A minibinder for the iron-sulfur cluster insertion protein ErpA

The starting design is a helical minibinder of 71 residues that lays its second helix against the strands of ErpA, an iron-sulfur cluster insertion protein from Alphaproteobacteria. Every structure and binding effect described here is a computational prediction, not a measurement.

Target sequence: MVKISFDLPTEEQKTETASTQQLLLTERAAKRILHIMQKKDEDHLQLRLSVQGGGCSGYSYIFKLTTEQKADDIIIQHESTPDAKVVVDPMSFNYLKGSTIDFEETLEVSQFVVNNPNATSSCGCGSSFSL

Starting binder: SMSADAVLDELVEEVSQYDDPDIAQTNFNAQFEVIMKKFVAEEGLTPKEVKALYRKHNRKFLKKIEPLMNQ

A model of the two together, with the target as the first chain:
Amino acid sequence: MVKISFDLPTEEQKTETASTQQLLLTERAAKRILHIMQKKDEDHLQLRLSVQGGGCSGYSYIFKLTTEQKADDIIIQHESTPDAKVVVDPMSFNYLKGSTIDFEETLEVSQFVVNNPNATSSCGCGSSFSL
Amino acid sequence: SMSADAVLDELVEEVSQYDDPDIAQTNFNAQFEVIMKKFVAEEGLTPKEVKALYRKHNRKFLKKIEPLMNQ
Repeated sequence: MVKISFDLPTEEQKTETASTQQLLLTERAAKRILHIMQKKDEDHLQLRLSVQGGGCSGYSYIFKLTTEQKADDIIIQHESTPDAKVVVDPMSFNYLKGSTIDFEETLEVSQFVVNNPNATSSCGCGSSFSL
Repeated sequence: SMSADAVLDELVEEVSQYDDPDIAQTNFNAQFEVIMKKFVAEEGLTPKEVKALYRKHNRKFLKKIEPLMNQ
């Protein structure tokens, strides 16, 4: 009897429960979102991540604070800090799949970053740029 | 056509309107990268010139958002 070893995701799994095809949010980034929410005393703030542009001229990531969700938004959370949410429209999500949203804090910069392991360094990756 | 400095001065003014310093910095860096790709392609800016522009305009930006950093 054929054992079902077909590893392709089923069509019934439309939610973002599998980590291998998901947009991930690090604990560090989620905690920074929480910090912003607490600082502003706004429990319903979310971080909207959008992708603009396209092709070889490059993509731009735009981060905005918002209280609005649309019905087809993808919601990304980290398990340790579920109140901190990133919301992504489906079109932007197609560019972001497989990426990790992180937060970088150095002596020179504090910023959210998008790390896409499949992106080439020539097209820029997230908001980080090797200077 | 505007110079890279003029475009980046406008960017600094635009992103200084965000009401959180981490969001403002994130968007400044993201848009700086896109702007620099254009100027590298069109005007042949060197990596050293891009780095110098970043230092200059990030400093201007940080001064602009200094009041937000204590909110």

In the loop before helix 2, binder Ile23 nestles among target Ile36, Phe63, Leu65 and Phe112. On the helix itself, binder Thr26 and Asn27 hydrogen-bond to the backbone of target Phe112 and Phe63, respectively. Nearby, binder Asp19 forms a salt bridge with target Lys40, and binder Asp22 with target Arg32.

Q: What does changing glutamine 25 to tryptophan, early in the binder's helix 2, do?

A: It is predicted to be neutral. Both side chains lean on target Val109. The pose shifts and binder Asp22 gains a hydrogen bond to target Ser110, but the starting design remains the current lead.

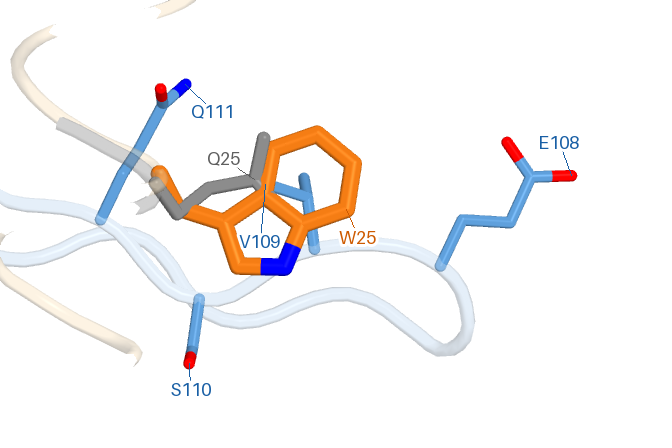
Glutamine 25 to tryptophan, with the old side chain gray, the new one orange, and target Glu108, Val109, Ser110 and Gln111 blue. Dashes in these pictures mark polar contacts in a single prediction; some don't hold up in repeat predictions, and the text doesn't count them.

Q: What about glutamine 25 to leucine?

A: The calculation has no preference. Leucine touches target Val109 and Ser110, and the same bond from binder Asp22 appears, without displacing the current lead.

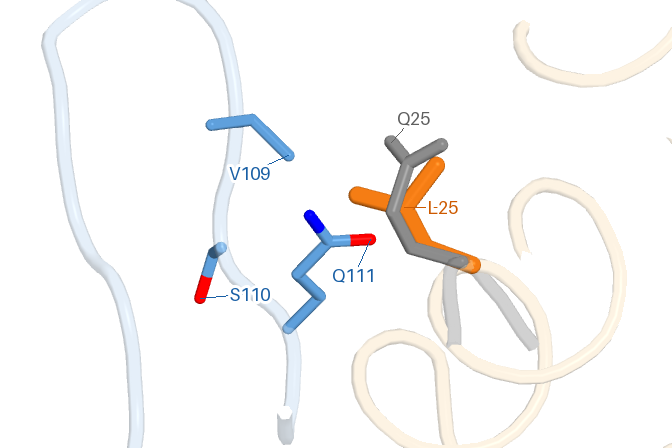
Glutamine 25 to leucine, beside target Val109, Ser110 and Gln111.

Q: How does asparagine 27 to threonine fare?

A: This variant is expected to be a weaker binder, and it cannot be placed reliably. The shorter, branched threonine probably fails to reach the backbone of target Phe63.

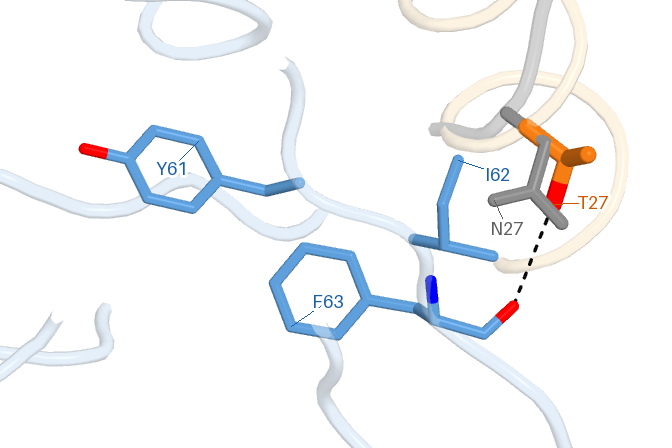
Asparagine 27 to threonine, near target Tyr61, Ile62 and Phe63.

Q: What comes of alanine 30 to glycine together with lysine 51 to arginine?

A: The pair is favored by the calculation and becomes the current lead. Glycine gives up alanine's contact with target Ser127, while position 51, on helix 3, has no lasting target contact before or after. The contacts do not explain the gain, and neither replacement can take sole credit.

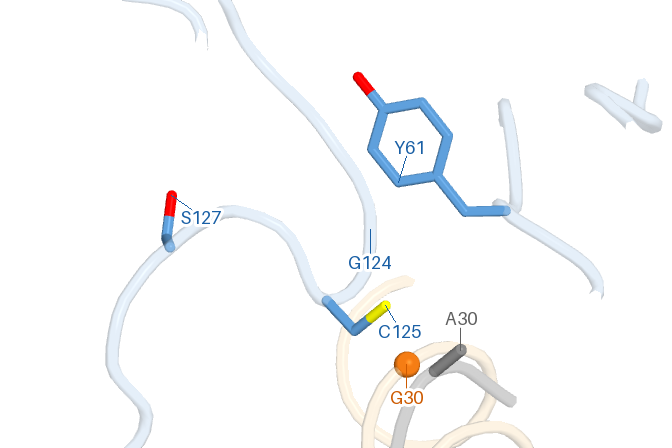
Alanine 30 to glycine, near target Tyr61, Cys125 and Ser127.

Q: And tyrosine 18 to phenylalanine with glutamate 33 to glutamine?

A: Predicted binding is about the same, so neither is kept. Either ring at position 18, on helix 1, rests against target Lys64. On helix 2, glutamate grazes target Cys125, and glutamine adds only a faint contact with target Cys123.

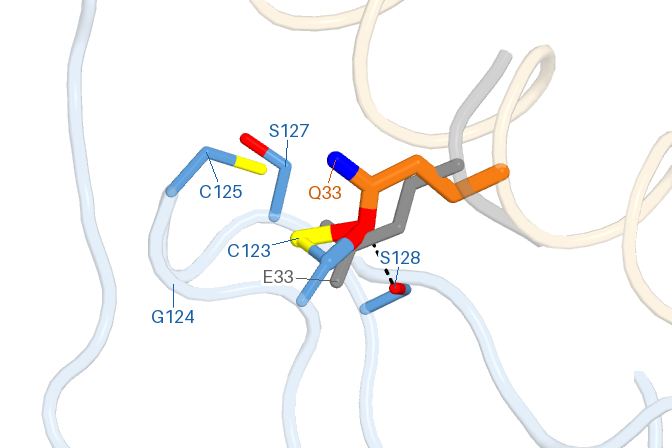
Glutamate 33 to glutamine, near target Cys123, Gly124 and Cys125.

Q: What follows from asparagine 27 to valine?

A: The calculation strongly disfavors it and finds no dependable pose. Valine's side chain cannot form hydrogen bonds, so losing the link to target Phe63 is a likely cause.

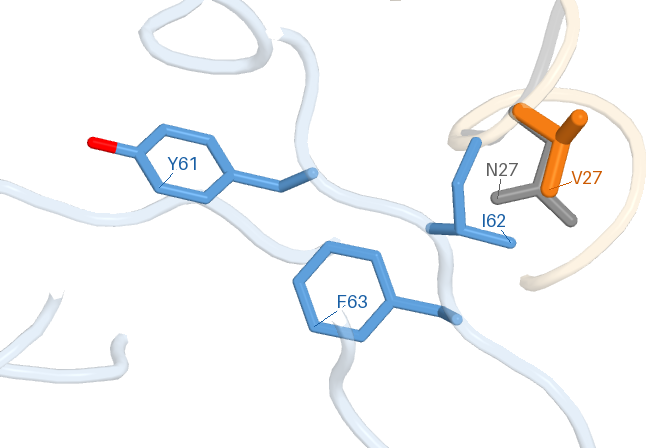
Asparagine 27 to valine, near target Tyr61, Ile62 and Phe63.

Q: How do threonine 26 to serine and glutamate 33 to lysine do together?

A: They are predicted to be beneficial, and both join the current lead. Serine preserves threonine's hydroxyl, its backbone bond to target Phe112 and its packing against target Phe63 and Phe112, and also meets target Gln111. Lysine loses the faint contact with target Cys125, while binder Asp20 gains a salt bridge to target Lys39. This round cannot separate the two replacements' contributions.

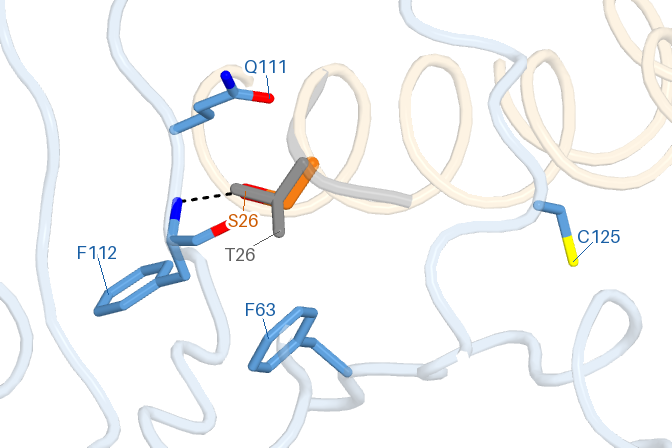
Threonine 26 to serine, beside target Phe63, Gln111 and Phe112.

Q: Farther along helix 2, what does lysine 37 to arginine do?

A: It is predicted to be neutral, and lysine stays. Where lysine skims target Ser57, Gly124 and Ser127, arginine settles against Ser57 and bonds to its backbone. Binder Met36 also meets target Phe129, yet the added contacts bring no clear advantage.

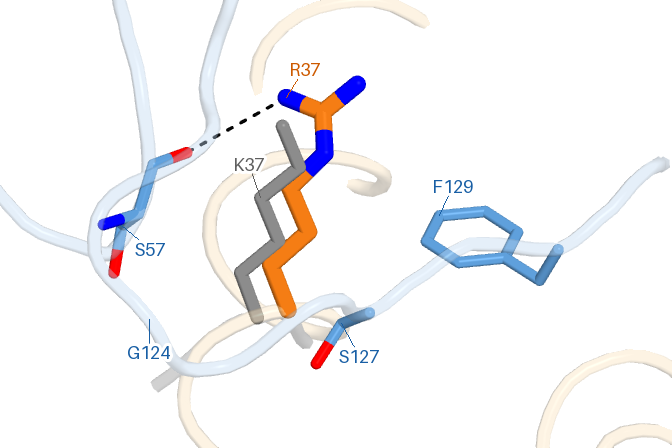
Lysine 37 to arginine, near target Ser57, Ser127 and Phe129.

Q: What is the effect of serine 26 to tyrosine?

A: A much weaker binder is expected, with no trustworthy placement. Serine fits closely against target Phe63, Gln111 and Phe112, where a large ring probably has no room and cannot reproduce the backbone bond.

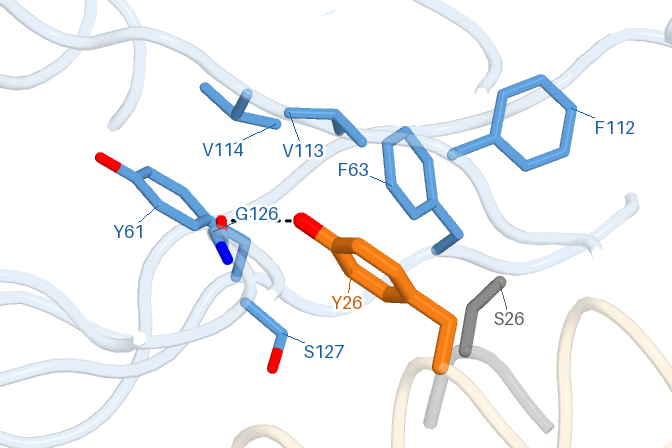
Serine 26 to tyrosine, near target Tyr61, Phe63 and Phe112.

Q: What about proline 21 to glutamine plus asparagine 27 to phenylalanine?

A: The pair is predicted to be highly deleterious, and the pose becomes uncertain. The loop proline only brushes target Lys39, whereas asparagine bonds to target Phe63. That casts suspicion on position 27, though this round does not isolate it.

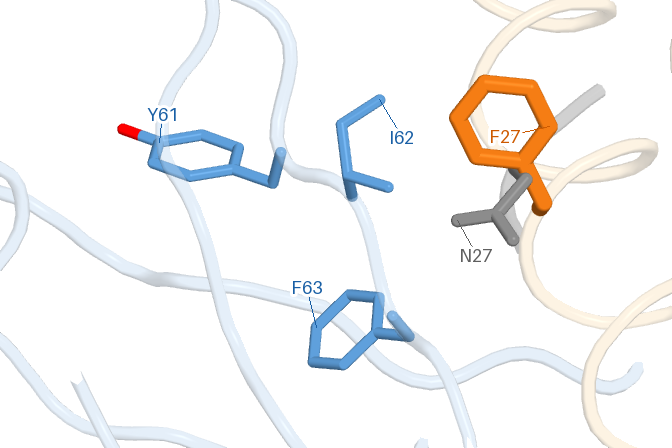
Asparagine 27 to phenylalanine, near target Tyr61, Ile62 and Phe63.

Q: In the same loop, how does aspartate 20 to tyrosine fare?

A: It is heavily disfavored by the calculation, which yields no convincing pose. Aspartate lies against target Ile36 and pairs with target Lys39. Tyrosine removes the charge and adds bulk, and either could be responsible.

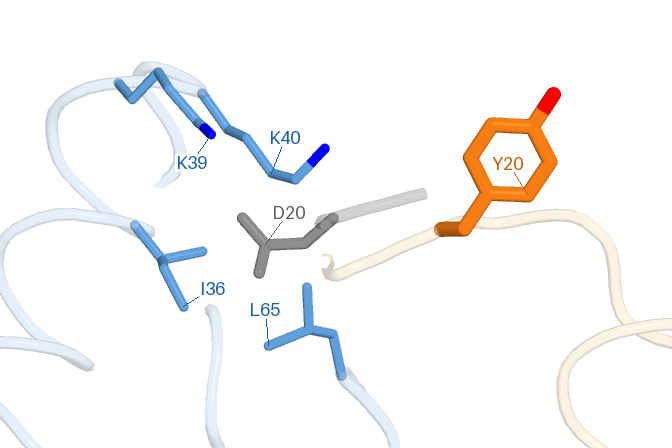
Aspartate 20 to tyrosine, laid onto the earlier design's pose, with target Ile36, Lys39, Lys40 and Leu65.

Q: What does asparagine 27 to phenylalanine do alone?

A: It is expected to give a far weaker binder, again without a reliable pose. This replacement is enough without the change at position 21, plausibly because the ring cannot bond to the backbone of target Phe63.

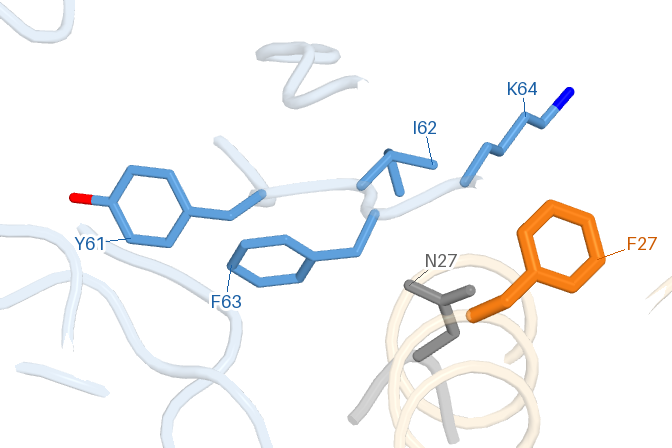
Asparagine 27 to phenylalanine, with target Tyr61 through Lys64.

Q: And asparagine 27 to tyrosine?

A: This too is strongly disfavored by the calculation, and its placement is unresolved. Tyrosine has a hydroxyl, but presumably holds it too far out to stand in for asparagine's amide at target Phe63.

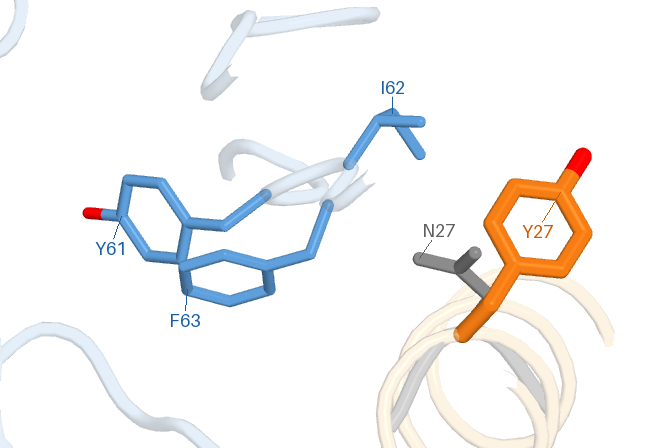
Asparagine 27 to tyrosine, near target Tyr61, Ile62 and Phe63.

Q: What happens with glycine 30 to serine?

A: The variant is expected to be a stronger binder and becomes the current lead. Glycine has no stable partner, but serine touches target Tyr61 and hydrogen-bonds to its backbone, which likely helps by extending the row of polar anchors along helix 2. Binder Gln25 picks up contact with target Val109, while binder Ser26 loses target Gln111.

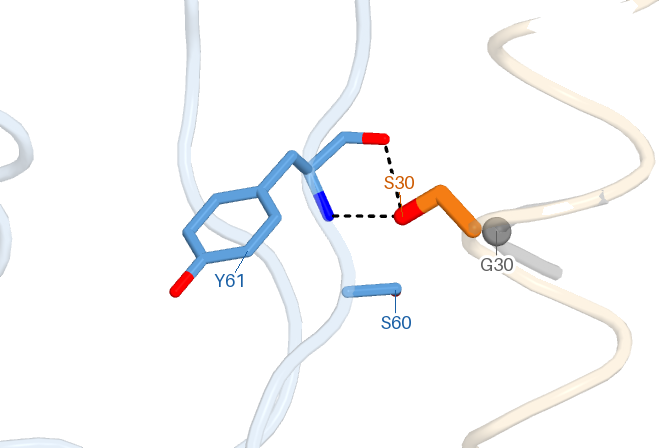
Glycine 30 to serine, beside target Ser60 and Tyr61.

Q: How does aspartate 20 to glutamate with valine 50 to alanine turn out?

A: The combination is predicted to be neutral and is dropped. The longer glutamate keeps target Ile36 and Lys39, reaches target Leu65 and adds a salt bridge to target Lys40. On helix 3, alanine loses valine's contact with target Phe129, and binder Tyr54 leaves target Leu131. Gains and losses may cancel.

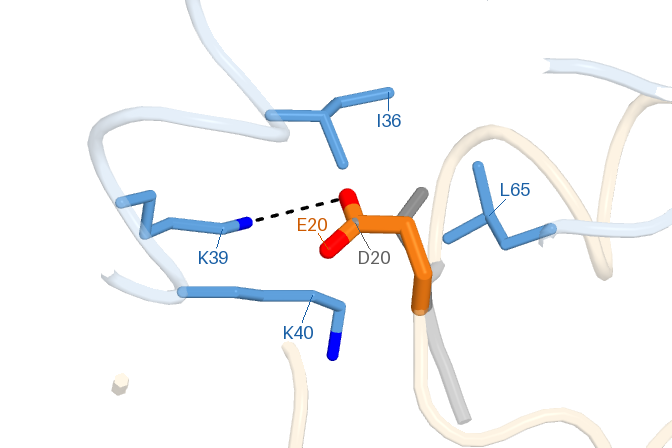
Aspartate 20 to glutamate, among target Ile36, Lys39, Lys40 and Leu65.

Q: What does lysine 37 to arginine do in this newer background?

A: Once more the calculation is indifferent, and lysine stays. Both side chains contact target Ser57, and arginine's extra reach to target Phe129 seems to matter little.

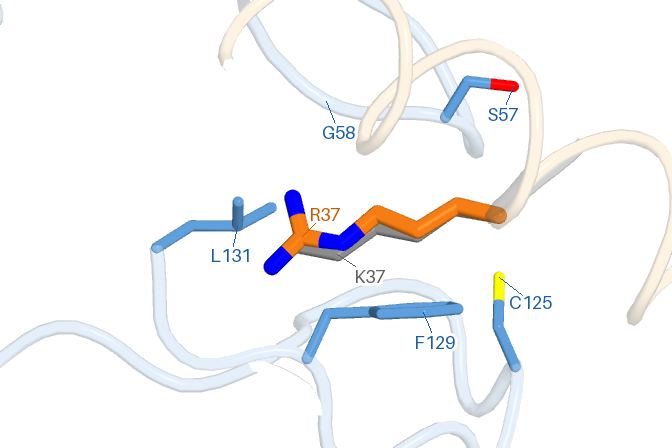
Lysine 37 to arginine, near target Ser57, Phe129 and Leu131.

Q: Back in the loop, what about aspartate 19 to tyrosine?

A: It is predicted to be beneficial and enters the current lead. Aspartate's salt bridge and backbone hydrogen bond to target Lys40 give way to a ring lying against target Ile62 and Lys64, and the pose shifts. Binder Tyr18 now hydrogen-bonds to target Lys64, binder Asp20 trades target Ile36 and Lys39 for Leu65 and Lys40, and binder Asp22 loses its salt bridge to target Arg32. The isoleucine and the lysine's hydrocarbon stem plausibly suit an aromatic ring, though the wider rearrangement may also contribute.

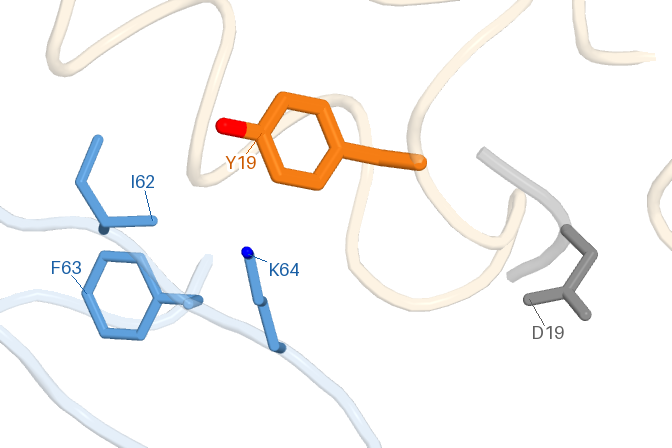
Aspartate 19 to tyrosine, with the old binder laid onto the new pose, beside target Ile62, Phe63 and Lys64.

Q: What comes of glutamine 25 to phenylalanine?

A: It is predicted to be severely deleterious. Glutamine now bonds to the backbone of target Glu108 and Ser110, whereas phenylalanine only grazes target Val109 through Gln111. Binder Tyr18 loses its bond to target Lys64, and binder Tyr19 its packing, although binder Asp20 recovers earlier contacts. Tryptophan and leucine may have been tolerated because glutamine had no such bonds to lose in the starting pose.

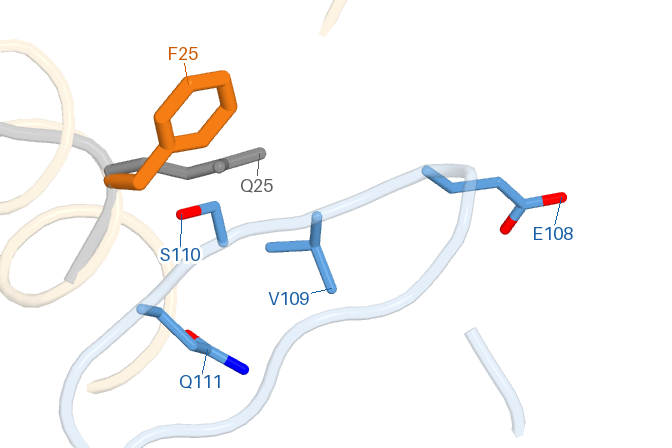
Glutamine 25 to phenylalanine, with target Glu108 through Gln111.

Q: How does serine 30 to leucine fare?

A: The calculation disfavors it by a wide margin. Leucine presses against target Tyr61 and Phe63 but forfeits serine's backbone bond. Binder Tyr18 and Gln25 lose their hydrogen bonds too, while binder Gln31 gains bonds to target Ser60 and Tyr61. The added bulk probably disturbs how the helix sits.

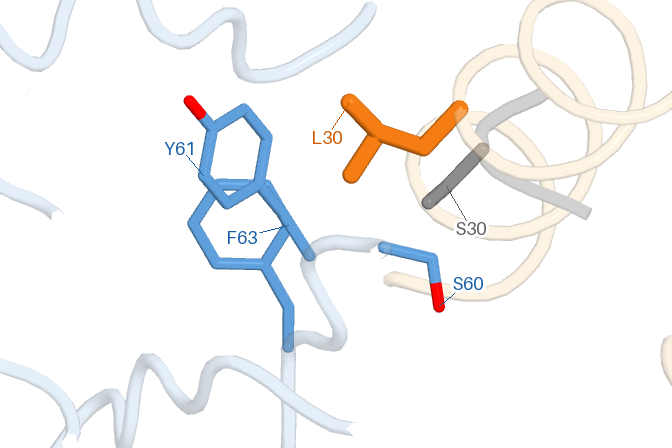
Serine 30 to leucine, beside target Ser60, Tyr61 and Phe63.

The best design overall carries aspartate 19 to tyrosine, threonine 26 to serine, alanine 30 to serine (by way of glycine), glutamate 33 to lysine and lysine 51 to arginine. It is expected to be a much stronger binder than the start, and its interface is modelled with confidence.

Final binder: SMSADAVLDELVEEVSQYYDPDIAQSNFNSQFKVIMKKFVAEEGLTPKEVRALYRKHNRKFLKKIEPLMNQ

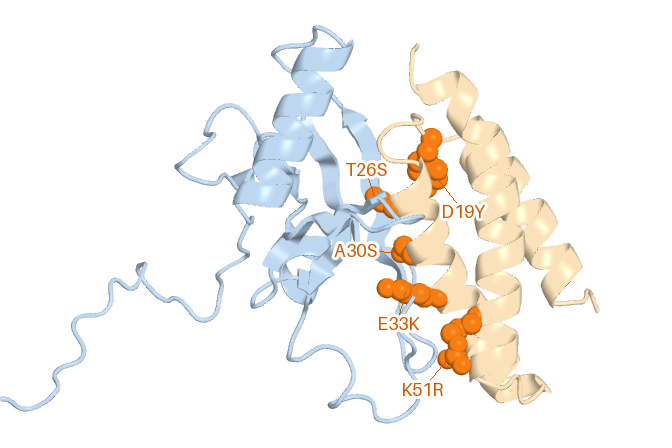
The final complex, with the target pale blue, the binder pale orange and side chains that differ from the start as orange spheres.

Against ErpA, the predictions favor polar side chains on helix 2 that bond to the target's backbone: binder Gln25, Ser26, Asn27 and Ser30. Around these, binder Ile23 covers the hydrophobic patch at target Phe63, Leu65 and Phe112, and an aromatic ring at binder position 19 lies over target Ile62 and Lys64. Acidic residues at binder positions 20 and 22 complement target Lys39 and Lys40. The final model also has binder Phe32, Met36, Val50 and Tyr54 gathered around target Phe129 and Leu131, though no round tests them individually.

The predictions argue against replacing binder Asn27, where every substitute tried is disfavored. They also warn against bulky residues at binder positions 26 and 30, tyrosine at 20, and phenylalanine at 25 once glutamine's backbone bonds have formed.